# Side-chain replacements in an antibody Fv against an HTH rpiR-type protein

The target was an HTH rpiR-type domain-containing protein from Rhizobiaceae, possibly a single domain of it.

Target sequence: MLQDRDHRPPATLQELKYLIAKRQIVFPSSLEQVARQIIERPEMIAFESAAAIARNCGVSQTTVHRLAQHIGFQTYGEFREMIRDHLRKIAAHQR

Starting Fv, numbered sequentially along each chain: VH: EVQLVESGGGLVQPGGSLRLSCAASGFTFSSYYMSWVRQAPGKGLEWVSLISGKGRTNYADSVKGRFIISRDNSKNTLYLQMNSLRAEDTAVYYCARDNKLGGLDVWGQGTTVTVSS VL: DIQLTQSPSFLSASVGDRVTITCRASQGFFTIMAWYQQKPGKAPKLLIYGDYILHSGVPSRFSGSGSGTEFKLTISSLQPEDFATYYCQQLTANGRYTFGQGTRLEIK

All structures and changes in binding described here were predicted, not measured.

## Round 1: VH Tyr33 to histidine, VL Thr31 to valine

Histidine in place of VH Tyr33 (CDR-H1), together with valine in place of VL Thr31 (CDR-L1), reduced predicted binding. The tyrosine had rested against target Lys22, and the threonine had made a backbone hydrogen bond with target Lys17. The variant could not be placed reliably on the target, so its contacts offered no explanation.

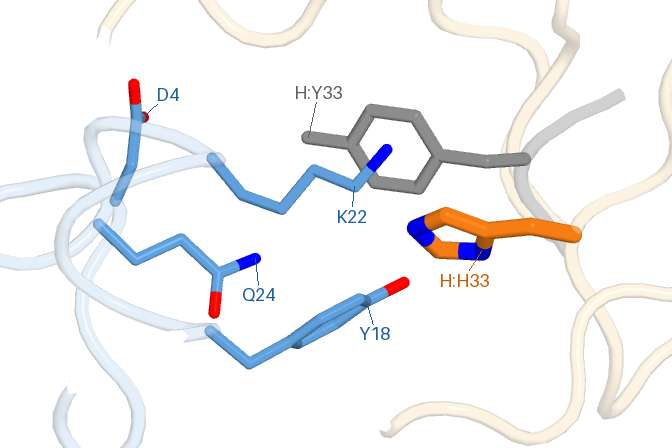
Histidine in place of VH Tyr33 near target Tyr18, Lys22 and Gln24, with the old side chain gray, the new one orange and the target blue. These views use one predicted model apiece and draw its polar contacts as dashes; a bond that most other predictions lack is treated as absent in the text.

## Round 2: VH Tyr33 to tryptophan

Predicted binding was reduced with tryptophan alone in place of VH Tyr33. Like tyrosine, it lay against target Lys22. The larger ring may have fitted less comfortably, but the contacts did not show why.

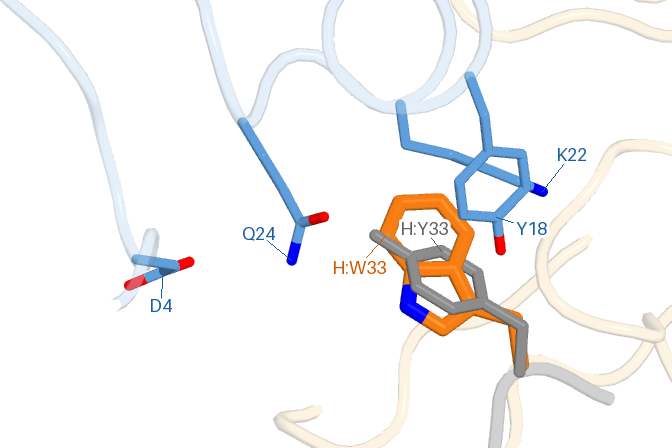
Tryptophan in place of VH Tyr33, with target Tyr18, Lys22 and Gln24.

## Round 3: VL Gly50 to tyrosine, VL Tyr97 to glutamine

Tyrosine in place of VL Gly50 (CDR-L2) and glutamine in place of VL Tyr97 (CDR-L3) greatly reduced predicted binding. The glycine had grazed target Gln14, while Tyr97 had hydrogen-bonded to target Lys22. No dependable model of the complex emerged. A ring may have been too bulky for the glycine's space, although either replacement could have been responsible.

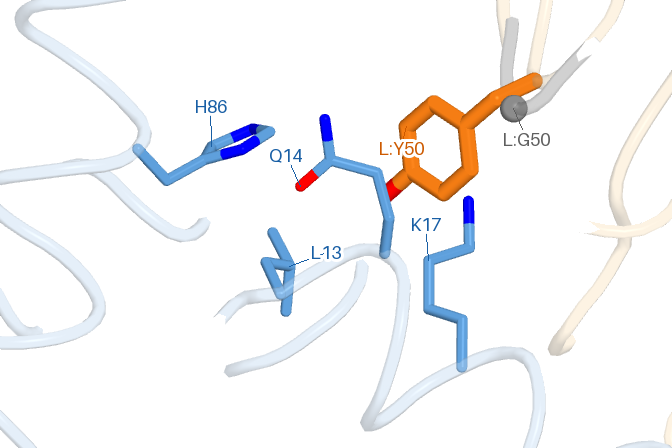
Tyrosine in place of VL Gly50, with target Gln14, Lys17 and His86.

## Round 4: VH Tyr33 to aspartate, VL Tyr97 to asparagine

With aspartate in place of VH Tyr33 and asparagine in place of VL Tyr97, predicted binding was essentially unchanged. The aspartate stayed against target Lys22 and added a salt bridge to it, whereas the asparagine lost the tyrosine's hydrogen bond to that lysine. Gain and loss may have cancelled. Nearby, VL Ile32 shifted from target Tyr18 toward Gln14.

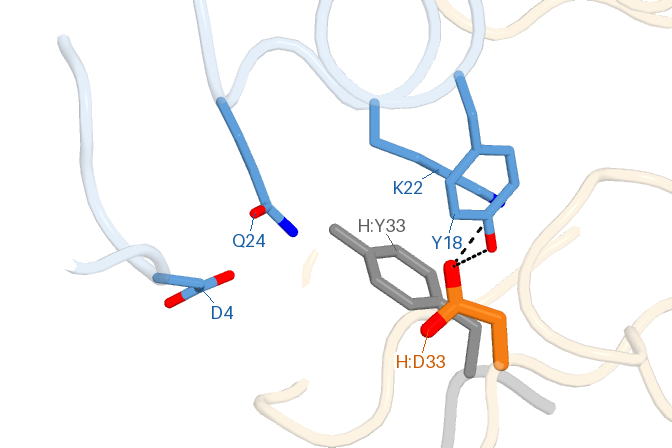
Aspartate in place of VH Tyr33, with target Asp4, Tyr18 and Lys22.

## Round 5: VL Gly95 to threonine

Threonine in place of VL Gly95 (CDR-L3) left predicted binding about the same. The glycine had formed a backbone-to-backbone hydrogen bond with target Ala21. Threonine also bonded to that backbone and leaned on the alanine, while VL Phe30 and Tyr52 picked up contacts elsewhere. The extra contact brought no clear benefit.

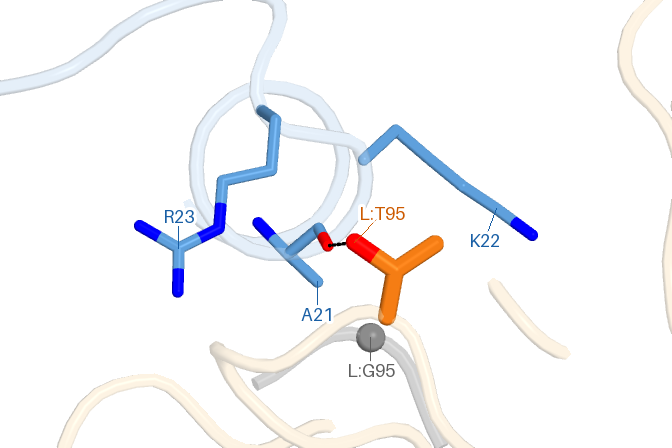
Threonine in place of VL Gly95, with target Ala21, Lys22 and Arg23.

## Round 6: VL Phe29 to isoleucine, VL Ile32 to glutamine

Predicted binding was effectively unchanged by isoleucine in place of VL Phe29 and glutamine in place of VL Ile32, both in CDR-L1. The phenylalanine had lain against target Arg36, which the smaller isoleucine only brushed. Glutamine kept Ile32's contact with target Lys17 but exchanged Tyr18 for Gln14. VL Phe30 gained contact with target Arg36, perhaps compensating.

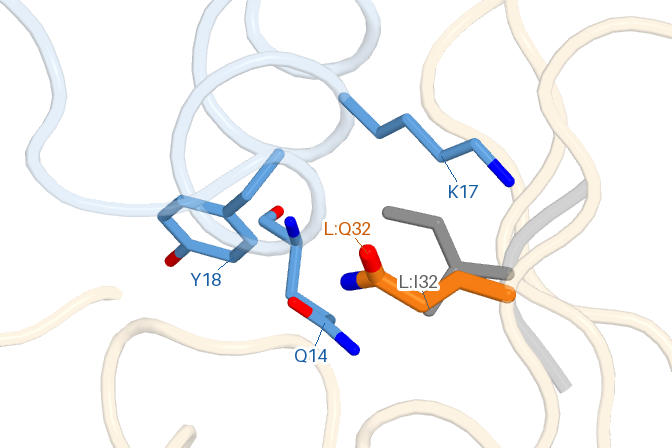
Glutamine in place of VL Ile32, with target Gln14, Lys17 and Tyr18.

## Round 7: VH Gly102 to valine, VL Gly50 to threonine

Valine in place of VH Gly102 (CDR-H3), combined with threonine in place of VL Gly50, sharply reduced predicted binding. The glycines had lightly touched target Tyr18 and Gln14, respectively, and the variant had no trustworthy bound arrangement. Branched side chains need more room and restrict the backbone, so either loop may have been distorted.

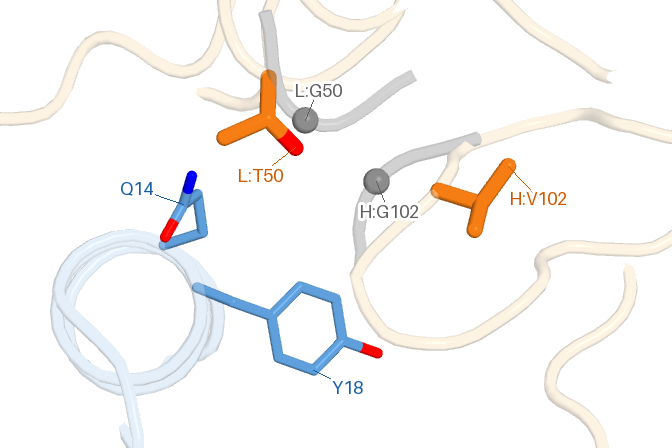
Threonine in place of VL Gly50 and valine in place of VH Gly102, with target Gln14 and Tyr18.

## Round 8: VH Asp98 to glutamate

Glutamate in place of VH Asp98 (CDR-H3) improved predicted binding. The aspartate had formed a salt bridge with target Lys22 and had both touched and hydrogen-bonded to target Tyr18. Glutamate kept only the salt bridge. VH Leu101 now met the tyrosine, while VH Arg56 lost its salt bridge to target Asp4.

Glutamate carries the same charge on a side chain one carbon longer, which may have let it meet the lysine with less strain. This variant became the best design so far.

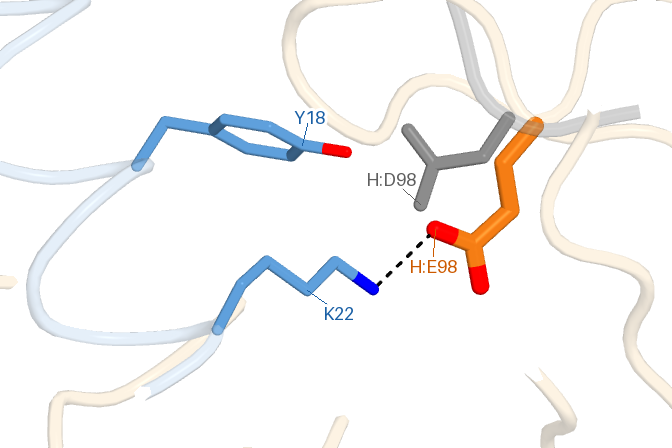
Glutamate in place of VH Asp98, with target Tyr18 and Lys22.

## Round 9: VH Tyr33 to leucine, VH Leu50 to phenylalanine

On the Glu98 design, leucine in place of VH Tyr33 and phenylalanine in place of VH Leu50 (CDR-H2) left predicted binding essentially unchanged. Leu33 kept the contact with target Lys22 and reached target Gln3, and Phe50 pressed on the lysine where Leu50 had only skimmed it. Possibly offsetting this, VH Leu101 lost target Tyr18 and VL Tyr52 lost target Ile90.

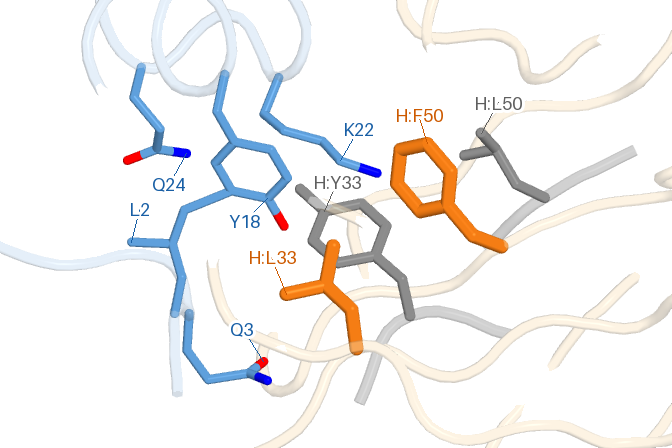
Leucine in place of VH Tyr33 and phenylalanine in place of VH Leu50, with target Gln3, Tyr18 and Lys22.

## Round 10: VL Gly28 to leucine

With leucine in place of VL Gly28 (CDR-L1), predicted binding stayed about the same. The glycine had grazed target Glu40, and leucine found no lasting partner, suggesting that its bulk went unused. VH Arg56 lost its hydrogen bond to the backbone of target Lys22 without evident cost.

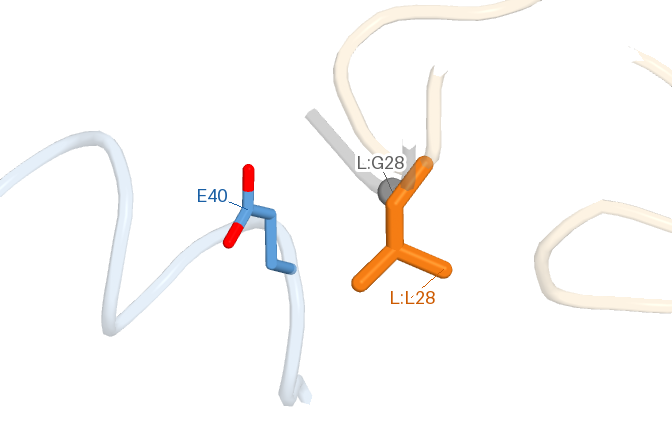
Leucine in place of VL Gly28, with target Glu40.

## Round 11: VL Phe29 to isoleucine

Isoleucine in place of VL Phe29, this time alone, left predicted binding virtually unchanged. The ring had rested on target Arg36 and Glu40, whereas isoleucine scarcely reached them. As in round 6, aromatic contact with these charged helix residues appeared dispensable.

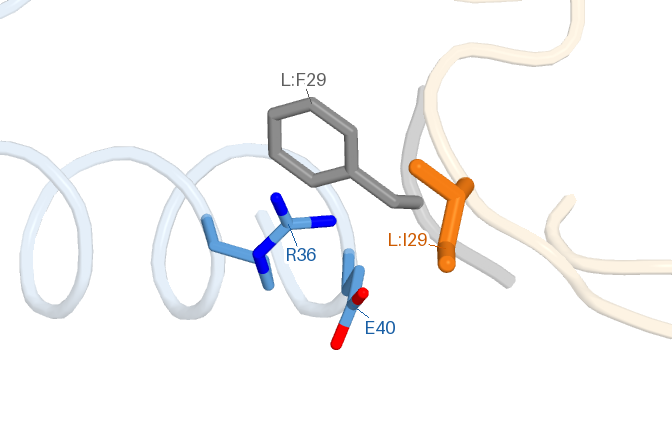
Isoleucine in place of VL Phe29, with target Arg36 and Glu40.

## Round 12: VH Gly102 to valine, VL Gly28 to arginine

Predicted binding was greatly reduced by valine in place of VH Gly102 and arginine in place of VL Gly28. Both made fuller contact than the glycines had, valine with target Tyr18 and arginine with target Glu40, though without a salt bridge. However, VH Leu101 and VL Leu91 both lost Tyr18, and VL Phe29 lost Glu40.

The valine may have displaced better partners from the tyrosine. Its presence in round 7 also made it the likelier cause, but it was never tried alone.

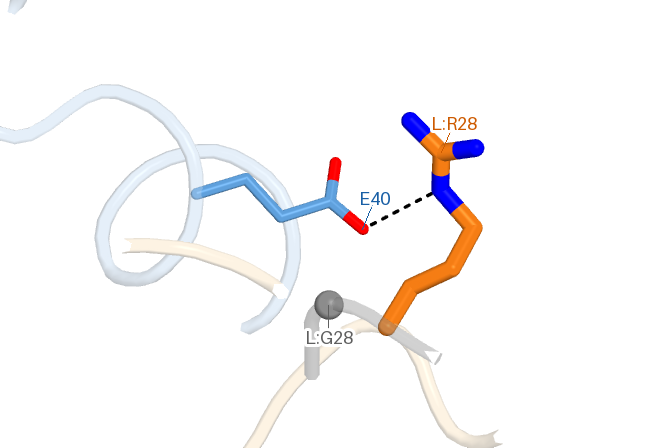
Arginine in place of VL Gly28, with target Glu40.

## Round 13: VL Ile32 to leucine, VL Tyr97 to aspartate

Leucine in place of VL Ile32, together with aspartate in place of VL Tyr97, improved predicted binding. Leucine kept the isoleucine's contacts with target Lys17 and Tyr18 and extended to Gln14. Tyr97 had by now only brushed target Lys22, whereas aspartate formed a salt bridge with it. Elsewhere, VH Glu98 gained a hydrogen bond to target Tyr18, VL Gly28 a backbone hydrogen bond with target Arg36, and VL Phe30 contact with target Phe27. VL Phe29 and Tyr52 lost target Glu40 and His93, respectively.

Leucine branches farther from the backbone and may have followed the helix surface better, while aspartate complemented the lysine's charge. Their contributions could not be separated, and both were carried forward in the best design so far.

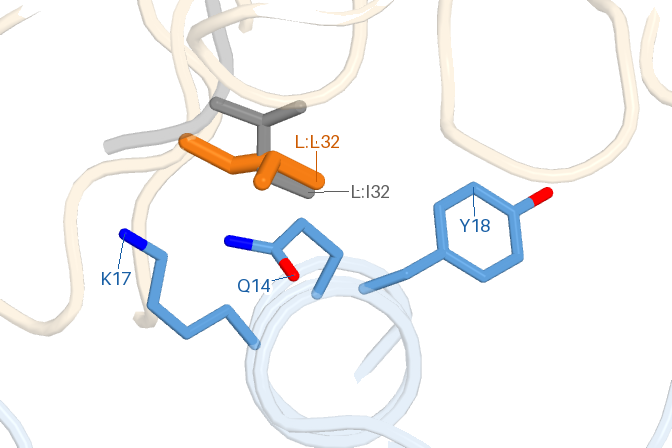
Leucine in place of VL Ile32, with target Gln14, Lys17 and Tyr18.

## Round 14: VH Leu101 to valine

Valine in place of VH Leu101 (CDR-H3) reduced predicted binding. Leucine had spanned target Gln14, Glu15 and Tyr18, but valine reached only Gln14, so it was probably too short to cover this stretch of helix. VL Leu91 also lost target Ala21, and VL Gly28 lost its bond with target Arg36.

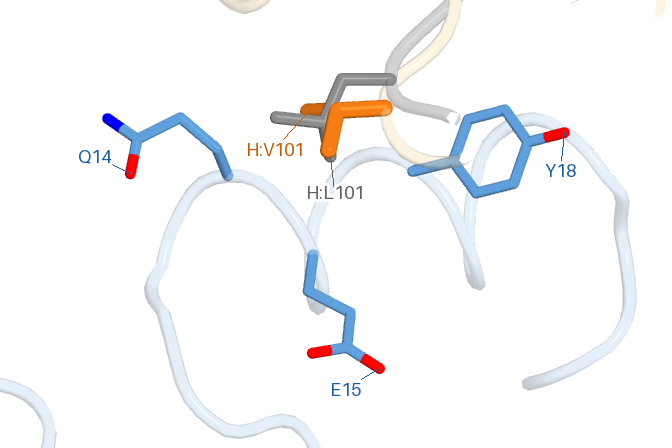
Valine in place of VH Leu101, with target Gln14, Glu15 and Tyr18.

## Round 15: VL Ala93 to leucine, VL Asp97 to phenylalanine

With leucine in place of VL Ala93 (CDR-L3) and phenylalanine in place of VL Asp97, predicted binding was reduced. Leucine settled against target Ile20 but gave up the alanine's backbone hydrogen bond with target Arg23. The uncharged phenylalanine barely reached target Lys22, and the salt bridge disappeared, as did the VL Gly28 bond with target Arg36. The new hydrophobic contact apparently did not repay these polar losses.

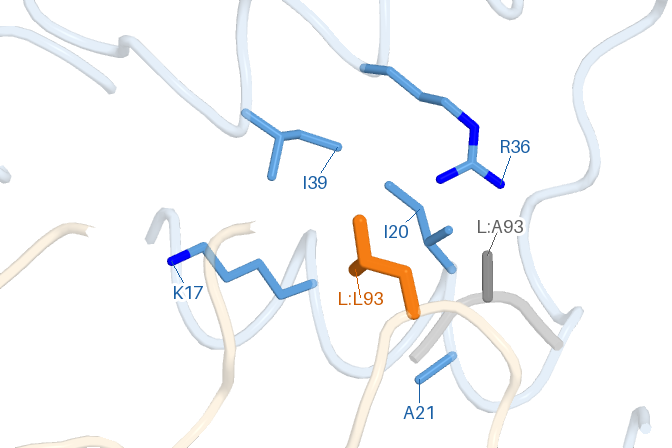
Leucine in place of VL Ala93, with target Ile20, Ala21 and Arg36.

## Round 16: VH Asn99 to glycine, VL Ala93 to leucine

Predicted binding was reduced with glycine in place of VH Asn99 (CDR-H3) and leucine in place of VL Ala93. The asparagine's light touch on target Tyr18 vanished. Leucine again lacked the bond with target Arg23 and only skimmed its surroundings. VL Asp97 lost its salt bridge to target Lys22 and VL Gly28 its bond with target Arg36, suggesting that one or both replacements had shifted the loops.

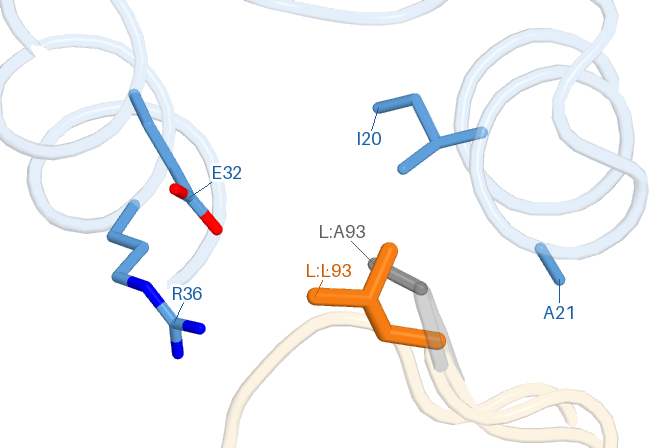
Leucine in place of VL Ala93, with target Ile20, Ala21, Glu32 and Arg36.

## Round 17: VH Leu104 to phenylalanine

Phenylalanine in place of VH Leu104 (CDR-H3) reduced predicted binding. Neither residue made steady contact with the target, yet the VL Asp97 salt bridge and the VL Gly28 hydrogen bond were both lost. The effect was presumably indirect, perhaps through a larger ring altering how VH and VL fitted together.

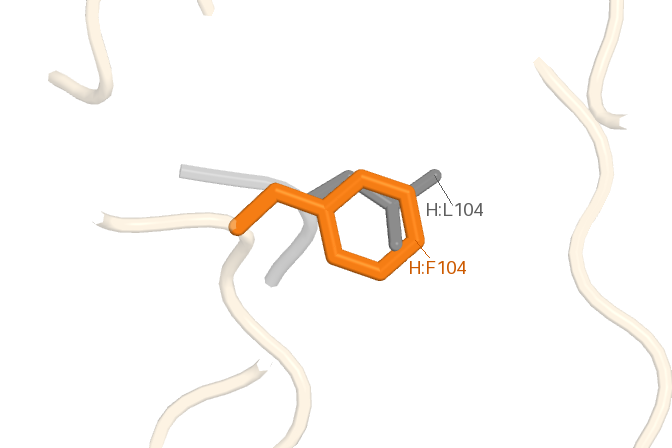
Phenylalanine in place of VH Leu104, with no target residue close enough to be drawn.

## Round 18: VH Ser30 to glycine

Glycine in place of VH Ser30 (CDR-H1) left predicted binding about the same. Neither residue engaged the target consistently. VL Phe29 lost contact with target Arg36, which again appeared to matter little.

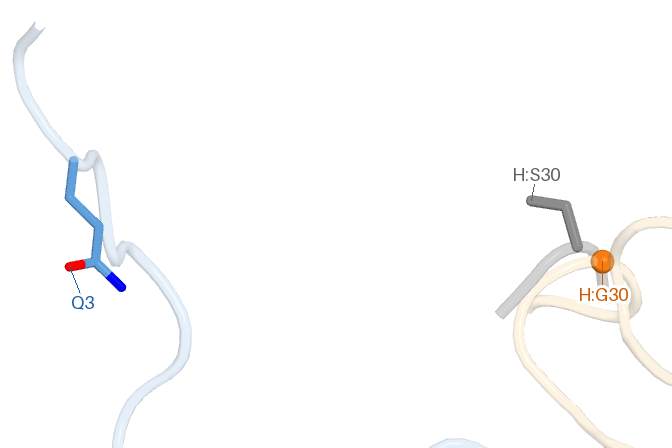
Glycine in place of VH Ser30, with target Gln3.

## The best design overall

The design from round 13 remained the best. It carried glutamate in place of VH Asp98, leucine in place of VL Ile32 and aspartate in place of VL Tyr97. Predicted binding was greatly improved over the start, although the modelled interface was only moderately certain.

Final Fv: VH: EVQLVESGGGLVQPGGSLRLSCAASGFTFSSYYMSWVRQAPGKGLEWVSLISGKGRTNYADSVKGRFIISRDNSKNTLYLQMNSLRAEDTAVYYCARENKLGGLDVWGQGTTVTVSS VL: DIQLTQSPSFLSASVGDRVTITCRASQGFFTLMAWYQQKPGKAPKLLIYGDYILHSGVPSRFSGSGSGTEFKLTISSLQPEDFATYYCQQLTANGRDTFGQGTRLEIK

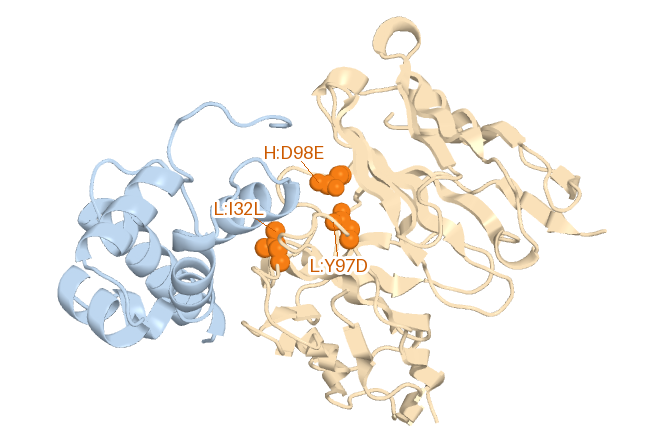
The whole final complex, with the target pale blue, the Fv pale orange and the side chains that differ from the start as orange spheres.

## What the predictions favored against this target

The interface centered on the target helix from Gln14 to Lys22. At target Lys22, the predictions favored acidic partners: glutamate at VH 98, the only replacement to help on its own, and aspartate at VL 97, which arrived with VL Leu32. Along target Gln14, Lys17 and Tyr18, they favored aliphatic side chains with enough reach, namely leucines at VH 101 and VL 32, with VL Leu91 covering target Tyr18 and Ala21.

Around this core, VL Asp51 paired with target Lys17, VH Arg56 paired with target Asp4, VL Phe30 lay against target Ile20, Phe27 and Ile39, and VL Tyr52 met target Gln14, His86 and Ile90. These residues were never varied, so their value was inferred only from the models.

The predictions argued against shortening VH Leu101 and against larger residues at VH 33 or VH 104. They also favored keeping VH Gly102, VL Gly50 and VL Ala93 small, although those positions were changed only alongside others. Replacements at VH Ser30, VL Phe29 and VL Gly95, like leucine at VL 28, were tolerated but offered no clear gain.